# A minibinder for holo-[acyl-carrier-protein] synthase, variant by variant

The starting design is a 66-residue minibinder that lays a strand, a loop and a helix against bacterial holo-[acyl-carrier-protein] synthase.

Target sequence: MILGTGIDIIEINRIRDSYEKLGRNFVEKILLESEIAYCLDHRDPAPQLAARFAAKEAISKAFGSGISDELGWHDIEITKRESGQPEVVLHGKGLELLRKRGASHIHLTLTHAREYAAAMAIVESE

Starting binder sequence: RRRVVAVFDDDDGDDAFVATLYDDDDDGSVKLRFYNLRTGRSWRFPLNDDDNPEEMVYLLYRLLAR

Predicted structure:
Amino acid sequence: MILGTGIDIIEINRIRDSYEKLGRNFVEKILLESEIAYCLDHRDPAPQLAARFAAKEAISKAFGSGISDELGWHDIEITKRESGQPEVVLHGKGLELLRKRGASHIHLTLTHAREYAAAMAIVESE
Amino acid sequence: RRRVVAVFDDDDGDDAFVATLYDDDDDGSVKLRFYNLRTGRSWRFPLNDDDNPEEMVYLLYRLLAR
């Protein structure tokens, strides 16, 4: 059963501008170390950073909570399978929220073009 | 304890954002909260001791007000 859906789109230049001004300190507000390492391994990290920002927003919308006391930026980790498919790992209060909602799966897709990054999330129960 | 550090008005839309600093009871850290007065959505961000709160508030507002 689908418990919720979320979608988000963001201009990559919003992320690029903040990253150019504040550097790693900016991305640490939103991303976990594993995510930062992955994104910064790219020649131009801004699309990857923007996609993960959009992903976390989309996931928060799918839970209906937004980014809140129940689900913070660092409670959500975006990882990749060997296939390149993104996966979601919840930590801390995010894991508690997953159980509270009776959710079993979070499906995520993300993409970017020249100017925009977007993500879609589906929260599902059995 | 909360302290208002900025209020933003989106002239093209109906949104107004309030940014506050507060002490997080769970871990004792200082955090920044943005709150959209129209929708009730909020976002929280950690602050380090060497962050410039005014600069951080402005940059994060631009990211959120889209």
């Amino acid at each position: 059963m689908i418990l919720g859906t979320g979608i988000d789109i963001i201009e990559i230049n919003r992320i690029r501008d903040s990253y150019e001004k504040l550097g790693r300190n900016f991305v640490e507000k939103i991303l976990l170390e594993s995510e930062i390492a992955y994104c910064l391994d790219h020649r131009d990290p801004a699309p990857q950073l923007a996609a993960r920002f959009a992903a976390k927003e989309a996931i928060s919308k799918a839970f209906g909570s937004g980014i809140s006391d129940e689900l913070g930026w660092h409670d959500i980790e975006i990882t990749k399978r060997e296939s390149g498919q993104p996966e979601v790992v919840l930590h801390g209060k995010g894991l508690e929220l997953l159980r509270k909602r009776g959710a079993s799966h979070i499906h995520l897709t993300l993409t970017h073009a020249r100017e925009y990054a977007a993500a879609m999330a589906i929260v599902e129960s059995e | 304890r909360r302290r208002v550090v900025a209020v933003f008005d989106d002239d093209d839309g109906d949104d107004a954002f309030v940014a506050t600093l507060y002490d997080d009871d769970d871990d004792g850290s200082v955090k920044l909260r943005f709150y959209n007065l129209r929708t009730g959505r909020s976002w929280r961000f950690p602050l380090n001791d060497d962050d410039n709160p005014e600069e951080m508030v402005y940059l994060l507002y631009r990211l959120l007000a889209r």

The binder's fourth strand runs past target Glu57, Asp69 and Trp73, and the following loop meets target Asn25 and Lys29. Its helix covers a greasy patch around target Leu22 and Phe26, and its last residue, Arg66, reaches target Asp8.

All structures and outcomes here come from computation, with no assay behind them. Each variant is built on and compared with the template, the best design so far, and takes over only if it is predicted to be better. Replacements always refer to the binder.

## p.Met56His

In the prediction, p.Met56His seems to diminish affinity. Met56, in the binder's helix, packs against target Leu22 and Lys29. Histidine's polar ring may suit this spot poorly, but the variant yields no reliable pose in which to check.

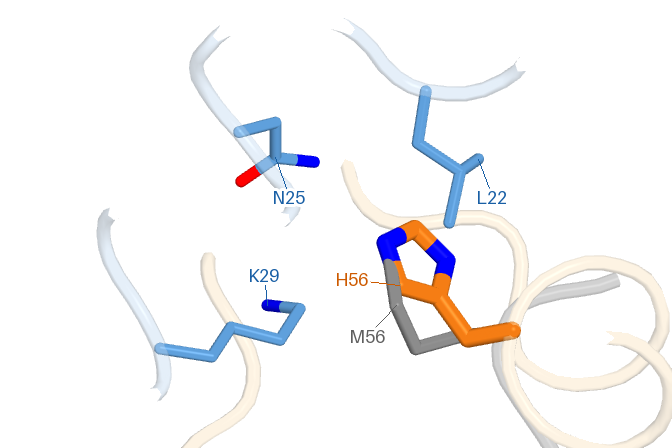
Close-up of p.Met56His with target Leu22, Asn25 and Lys29, showing the old side chain in gray, the new one in orange and target residues in blue. Here and below, any dashes link polar atoms that lie close in one sampled model; only those that persist from model to model count as bonds in the text.

## p.Glu55Asp + p.Arg66Gln

With p.Glu55Asp + p.Arg66Gln in place, predicted binding stays level. The helix residue Glu55 only grazes target Leu22, and aspartate makes no lasting contact. Gln66 gives up arginine's salt bridge to target Asp8 and merely brushes Ile10 and its neighbors. That bridge appears dispensable here, although the paired replacements could mask each other.

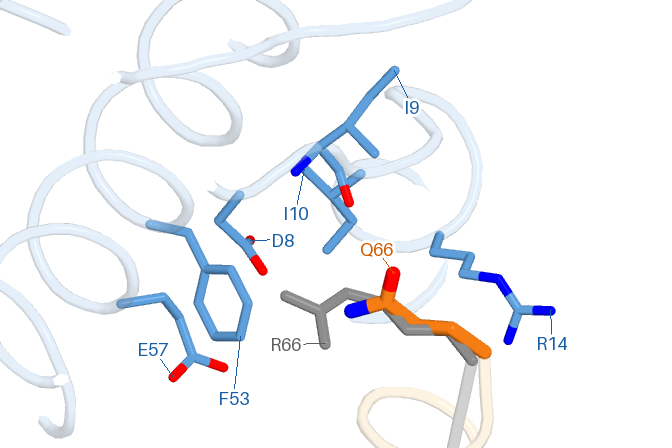
Close-up of p.Arg66Gln with target Asp8, Ile10 and Arg14.

## p.Leu59Ala

The modelled grip of the p.Leu59Ala variant on the target tightens. Leu59, in the helix, rests on target Lys21 and Leu22, whereas alanine packs against Phe26. Binder Met56 also gains target Asn25 and Phe26, and binder Arg62 pairs with target Asp17, though binder Leu63 loses its packing on target Arg14. The smaller side chain probably lets the helix settle closer to Phe26. This variant becomes the template.

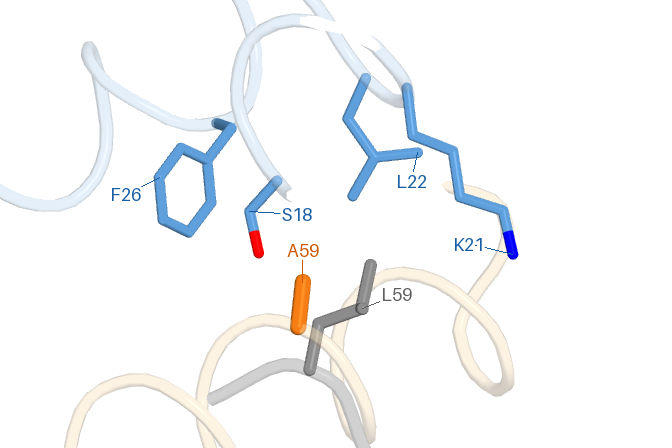
Close-up of p.Leu59Ala with target Lys21, Leu22 and Phe26.

## p.Met56Arg

The p.Met56Arg variant, set against the template, is predicted to be a roughly equivalent binder. Methionine's packing on target Leu22, Asn25, Phe26 and Lys29 disappears, and the binder adopts a different pose in which Arg56 has no stable partner. The tie therefore does not show that arginine fits methionine's site.

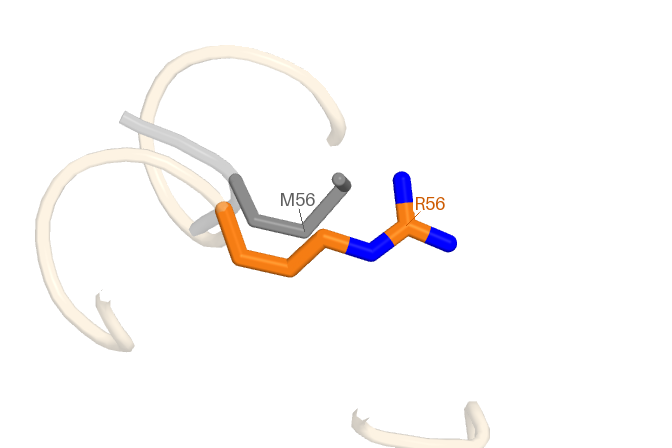
Close-up of p.Met56Arg, with the old binder laid onto the new pose and no target residue near enough to draw.

## p.Asn48His

When introduced into this binder, p.Asn48His has little effect on computed binding. The loop residue Asn48 hydrogen-bonds to target Asn25, while histidine only skims Lys29. Binder Asp51 loses its bond to target Asn25 too, so these exposed bonds seem to contribute little in this template.

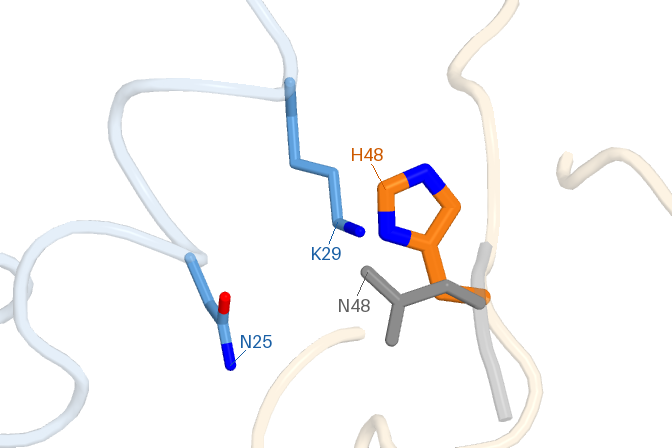
Close-up of p.Asn48His with target Asn25 and Lys29.

## p.Leu60Met

The replacement p.Leu60Met seems to leave predicted affinity intact. Methionine keeps this helix position's contact with target Phe26 and adds Lys29, while binder Phe45 and Met56 each give up some packing. Exchanging one medium-sized hydrophobic side chain for another looks like an even trade.

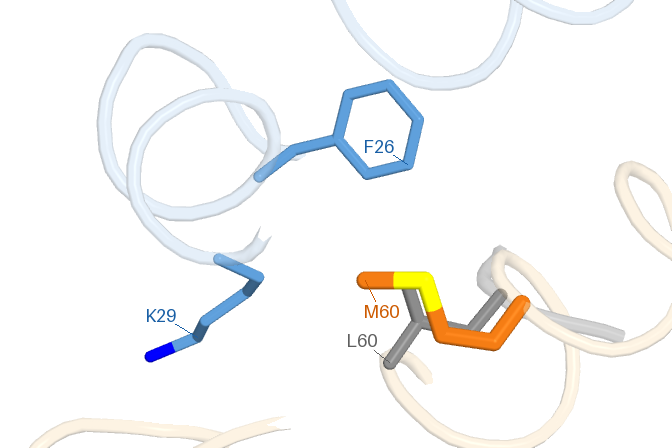
Close-up of p.Leu60Met with target Phe26 and Lys29.

## p.Trp43Gln

With p.Trp43Gln in place, predicted binding rises sharply. Trp43, on the strand, hydrogen-bonds to target Glu57 and packs against Ile67 and Trp73. Glutamine keeps the packing and bonds to Trp73 instead. Binder Arg41 gains a hydrogen bond to the backbone of target Ser65, and binder Asn48 to target Glu28, while the Arg62 salt bridge is lost. A slimmer, more flexible side chain plausibly lets the strand seat better. This variant is the new template.

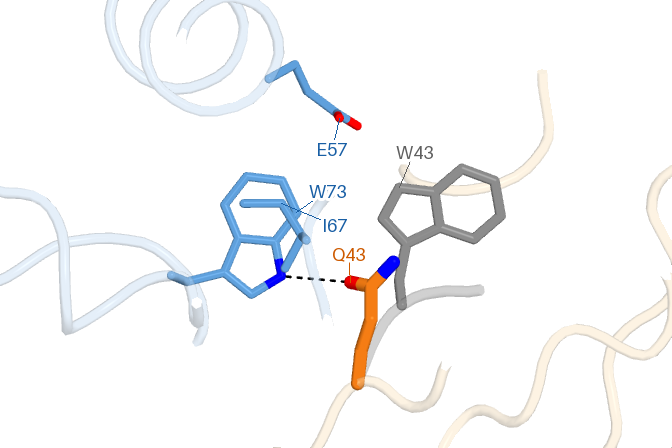
Close-up of p.Trp43Gln with target Glu57, Ile67 and Trp73.

## p.Phe45Trp

The modelled grip of the p.Phe45Trp variant loosens greatly. Phe45, on the same strand, lies against target Lys29 and Trp73. Tryptophan touches both and adds a hydrogen bond to the Lys29 backbone, but binder Gln43 stops packing on target Trp73. The larger ring may crowd the strand, costing more than the new bond repays.

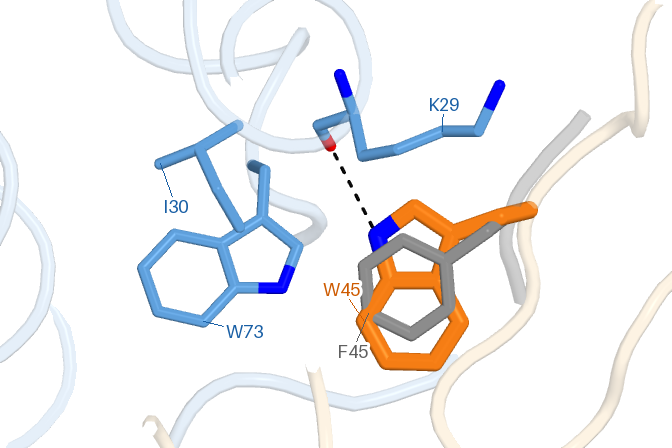
Close-up of p.Phe45Trp with target Lys29, Ile30 and Trp73.

## p.Glu55Asp

The p.Glu55Asp variant is predicted to bind about as well as the template. Glu55 now packs on target Leu22, and the shorter aspartate makes only glancing contact with Lys21 and Leu22. Binder Phe45 and Leu60 pick up target Ile30 and Phe26, respectively, which may offset a small loss.

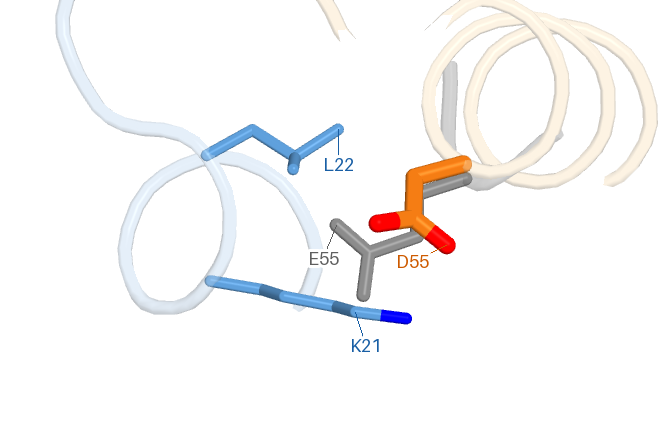
Close-up of p.Glu55Asp with target Lys21 and Leu22.

## p.Gln43Met

Introducing p.Gln43Met makes little difference to computed binding. Methionine packs on target Ile67 and Trp73 without glutamine's hydrogen bond, and a few contacts form elsewhere. The earlier gain at this position thus probably owes more to shedding tryptophan's bulk than to that bond.

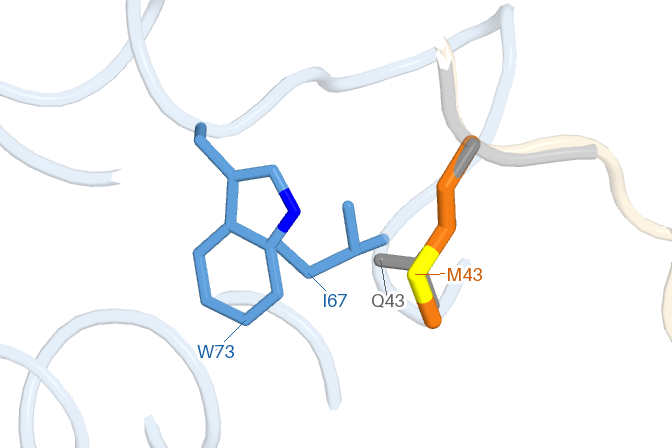
Close-up of p.Gln43Met with target Ile67 and Trp73.

## p.Asp51Glu

In the model, p.Asp51Glu seems to leave affinity unchanged. Either acid in this loop position forms a salt bridge with target Lys29 and a hydrogen bond with Asn25. Glutamate adds packing on Asn25, while binder Asn48 and Asp50 lose their bonds to target Glu28 and Asn25, respectively. The loop apparently accommodates the extra length.

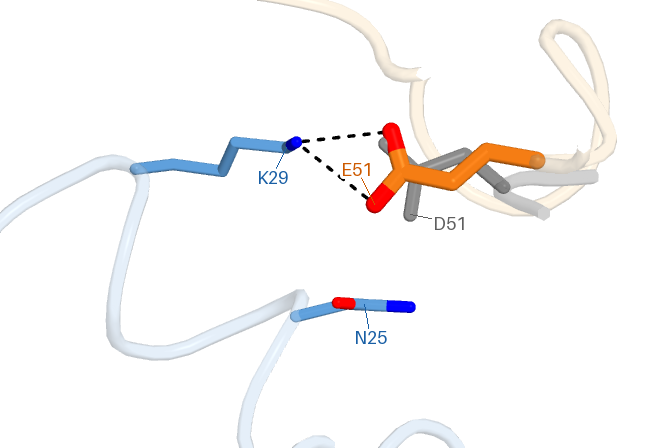
Close-up of p.Asp51Glu with target Asn25 and Lys29.

## p.Leu47Ser

With p.Leu47Ser in place, predicted binding falls steeply. Both side chains scarcely reach target Lys29, so direct contact cannot explain it. However, the pose shifts: binder Gln43 loses its packing on target Trp73, and binder Asn48 and Asp51 release target Asn25. Leucine may brace the binder's loop, a role that small, polar serine would fill poorly.

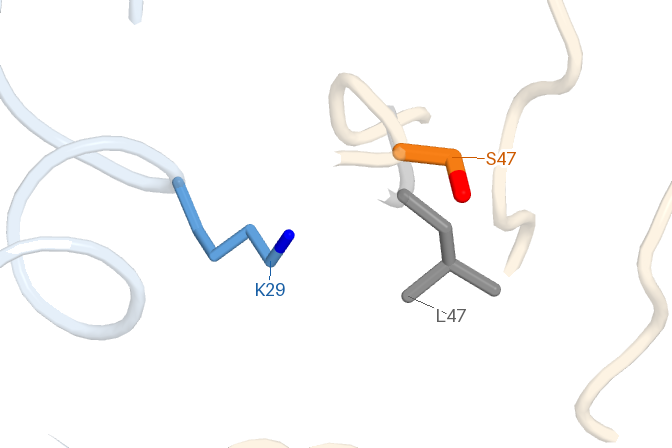
Close-up of p.Leu47Ser with target Lys29.

## p.Glu55Arg

The computed grip of the p.Glu55Arg variant neither tightens nor loosens appreciably. Arginine packs on target Leu22 as glutamate does, and binder Arg62 comes near the like charge of target Lys21. Since both shortening and charge reversal are tolerated, position 55 appears peripheral.

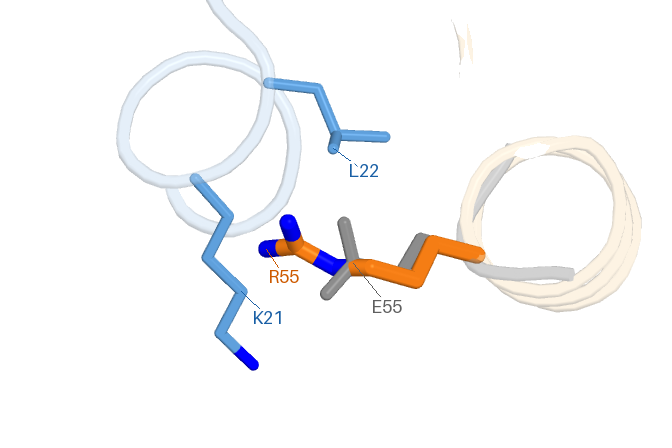
Close-up of p.Glu55Arg with target Lys21 and Leu22.

## p.Met56Gln

The p.Met56Gln variant is predicted to be a much weaker binder than the template. Glutamine hydrogen-bonds to and packs on target Lys29 but abandons Leu22, Asn25 and Phe26. The binder's loop also loses hydrogen bonds to target Asn25 and Glu28. Glutamine is close to methionine in size, which suggests that this pose needs methionine's nonpolar character.

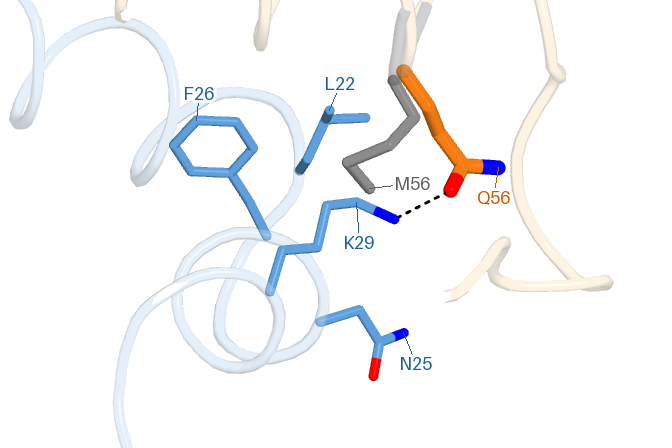
Close-up of p.Met56Gln with target Leu22, Asn25, Phe26 and Lys29.

## p.Met56Phe + p.Arg66Met

Together, p.Met56Phe + p.Arg66Met severely impair predicted binding. Phe56 touches the same target residues as methionine. Met66 trades salt bridges to target Asp8 and Glu57, and a bond to the Ile9 backbone, for packing on Ile10 and Arg14. Contacts along the binder's strand and loop are lost as well. A rigid ring at 56, the missing charge at 66, or both could be responsible.

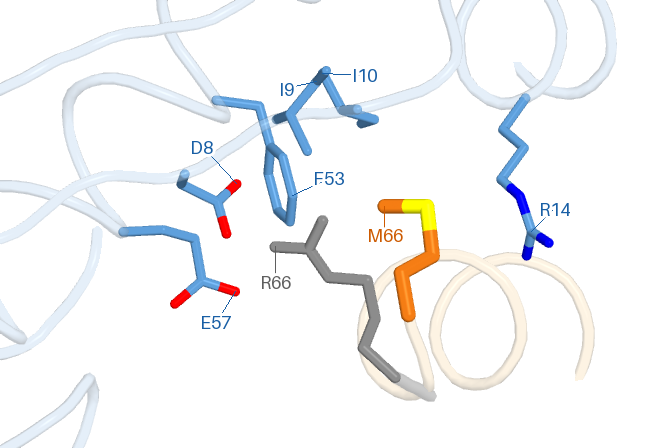
Close-up of p.Arg66Met with target Asp8, Ile9, Ile10, Arg14 and Glu57.

## p.Arg1Gly + p.Thr39Lys

The pair p.Arg1Gly + p.Thr39Lys seems to enhance predicted affinity. Neither loop position holds a contact with the target before or after, though binder Leu64 now packs on target Phe53. The contacts do little to explain the gain, and neither replacement can be credited alone. Both pass into the template.

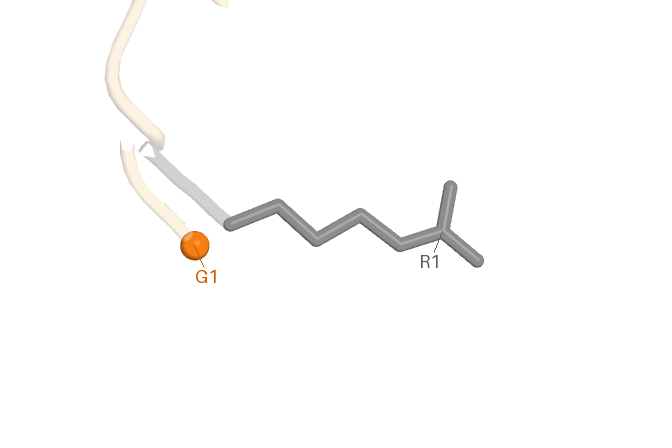
Close-up of p.Arg1Gly, with no target residue near enough to draw.

## p.Arg41Thr

With p.Arg41Thr in place, modelled binding falls a long way. Arg41 extends from the strand to pack on target Ser68, whereas threonine finds no lasting partner. Binder Leu64 also loses target Phe53. Arginine's long reach and polar tip may help hold the strand against this target loop.

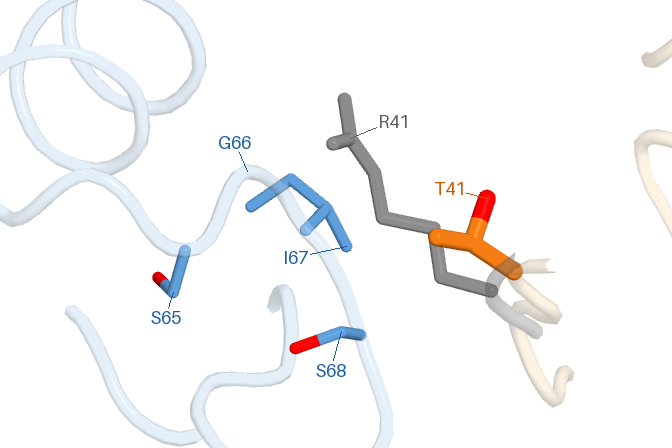
Close-up of p.Arg41Thr with target Ser65, Gly66, Ile67 and Ser68.

## p.Arg41Met + p.Arg66Tyr

The predicted grip of the p.Arg41Met + p.Arg66Tyr variant loosens. Met41 only brushes target Ser65 and Ser68. Tyr66 packs on target Arg14 and removes nearby like charges, but forfeits the Asp8 salt bridge and the Ile9 backbone bond. Binder Leu64 again leaves target Phe53. Either replacement could contribute to the decline.

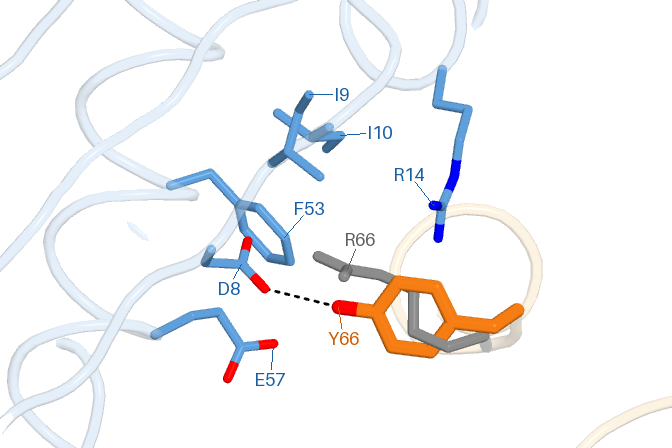
Close-up of p.Arg66Tyr with target Asp8, Ile9 and Arg14.

## The final design

The best design carries p.Arg1Gly + p.Thr39Lys + p.Trp43Gln + p.Leu59Ala. It is predicted to bind far better than the starting design, with a confidently modelled interface.

Final binder sequence: GRRVVAVFDDDDGDDAFVATLYDDDDDGSVKLRFYNLRKGRSQRFPLNDDDNPEEMVYALYRLLAR

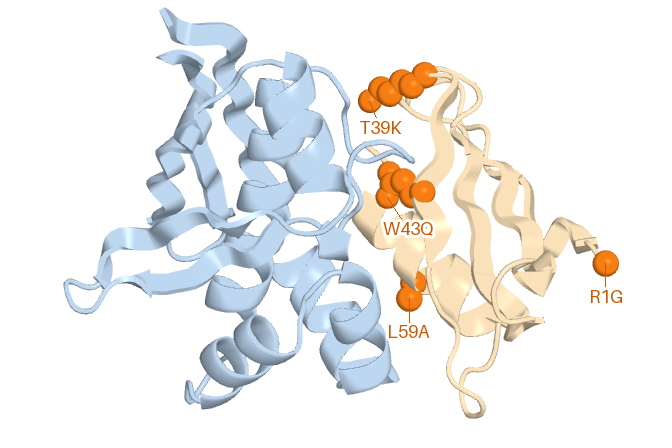
The whole final complex, with the target in pale blue, the binder in pale orange and side chains that differ from the start as orange spheres.

## What this target wants from a binder

The predictions favor close, uncrowded packing around target Phe26 and Trp73. On the binder's helix, that means methionine at 56, small alanine at 59, and leucine or methionine at 60, with Leu63 and Leu64 reaching target Phe53. On the strand, they favor arginine at 41, flexible glutamine or methionine at 43, and phenylalanine at 45.

In the binder's loop, the predictions favor keeping Leu47 despite its slight contact, and accept either acid at 51 opposite target Lys29. Positions 48 and 55 look tolerant. Arginine at 66, facing target Asp8, is the cautious choice, although it is never replaced alone.

The predictions argue against tryptophan at 43 or 45, leucine at 59, threonine at 41 and serine at 47. They also disfavor polar side chains at 56, where histidine and glutamine do worse and arginine breaks even only in a different pose.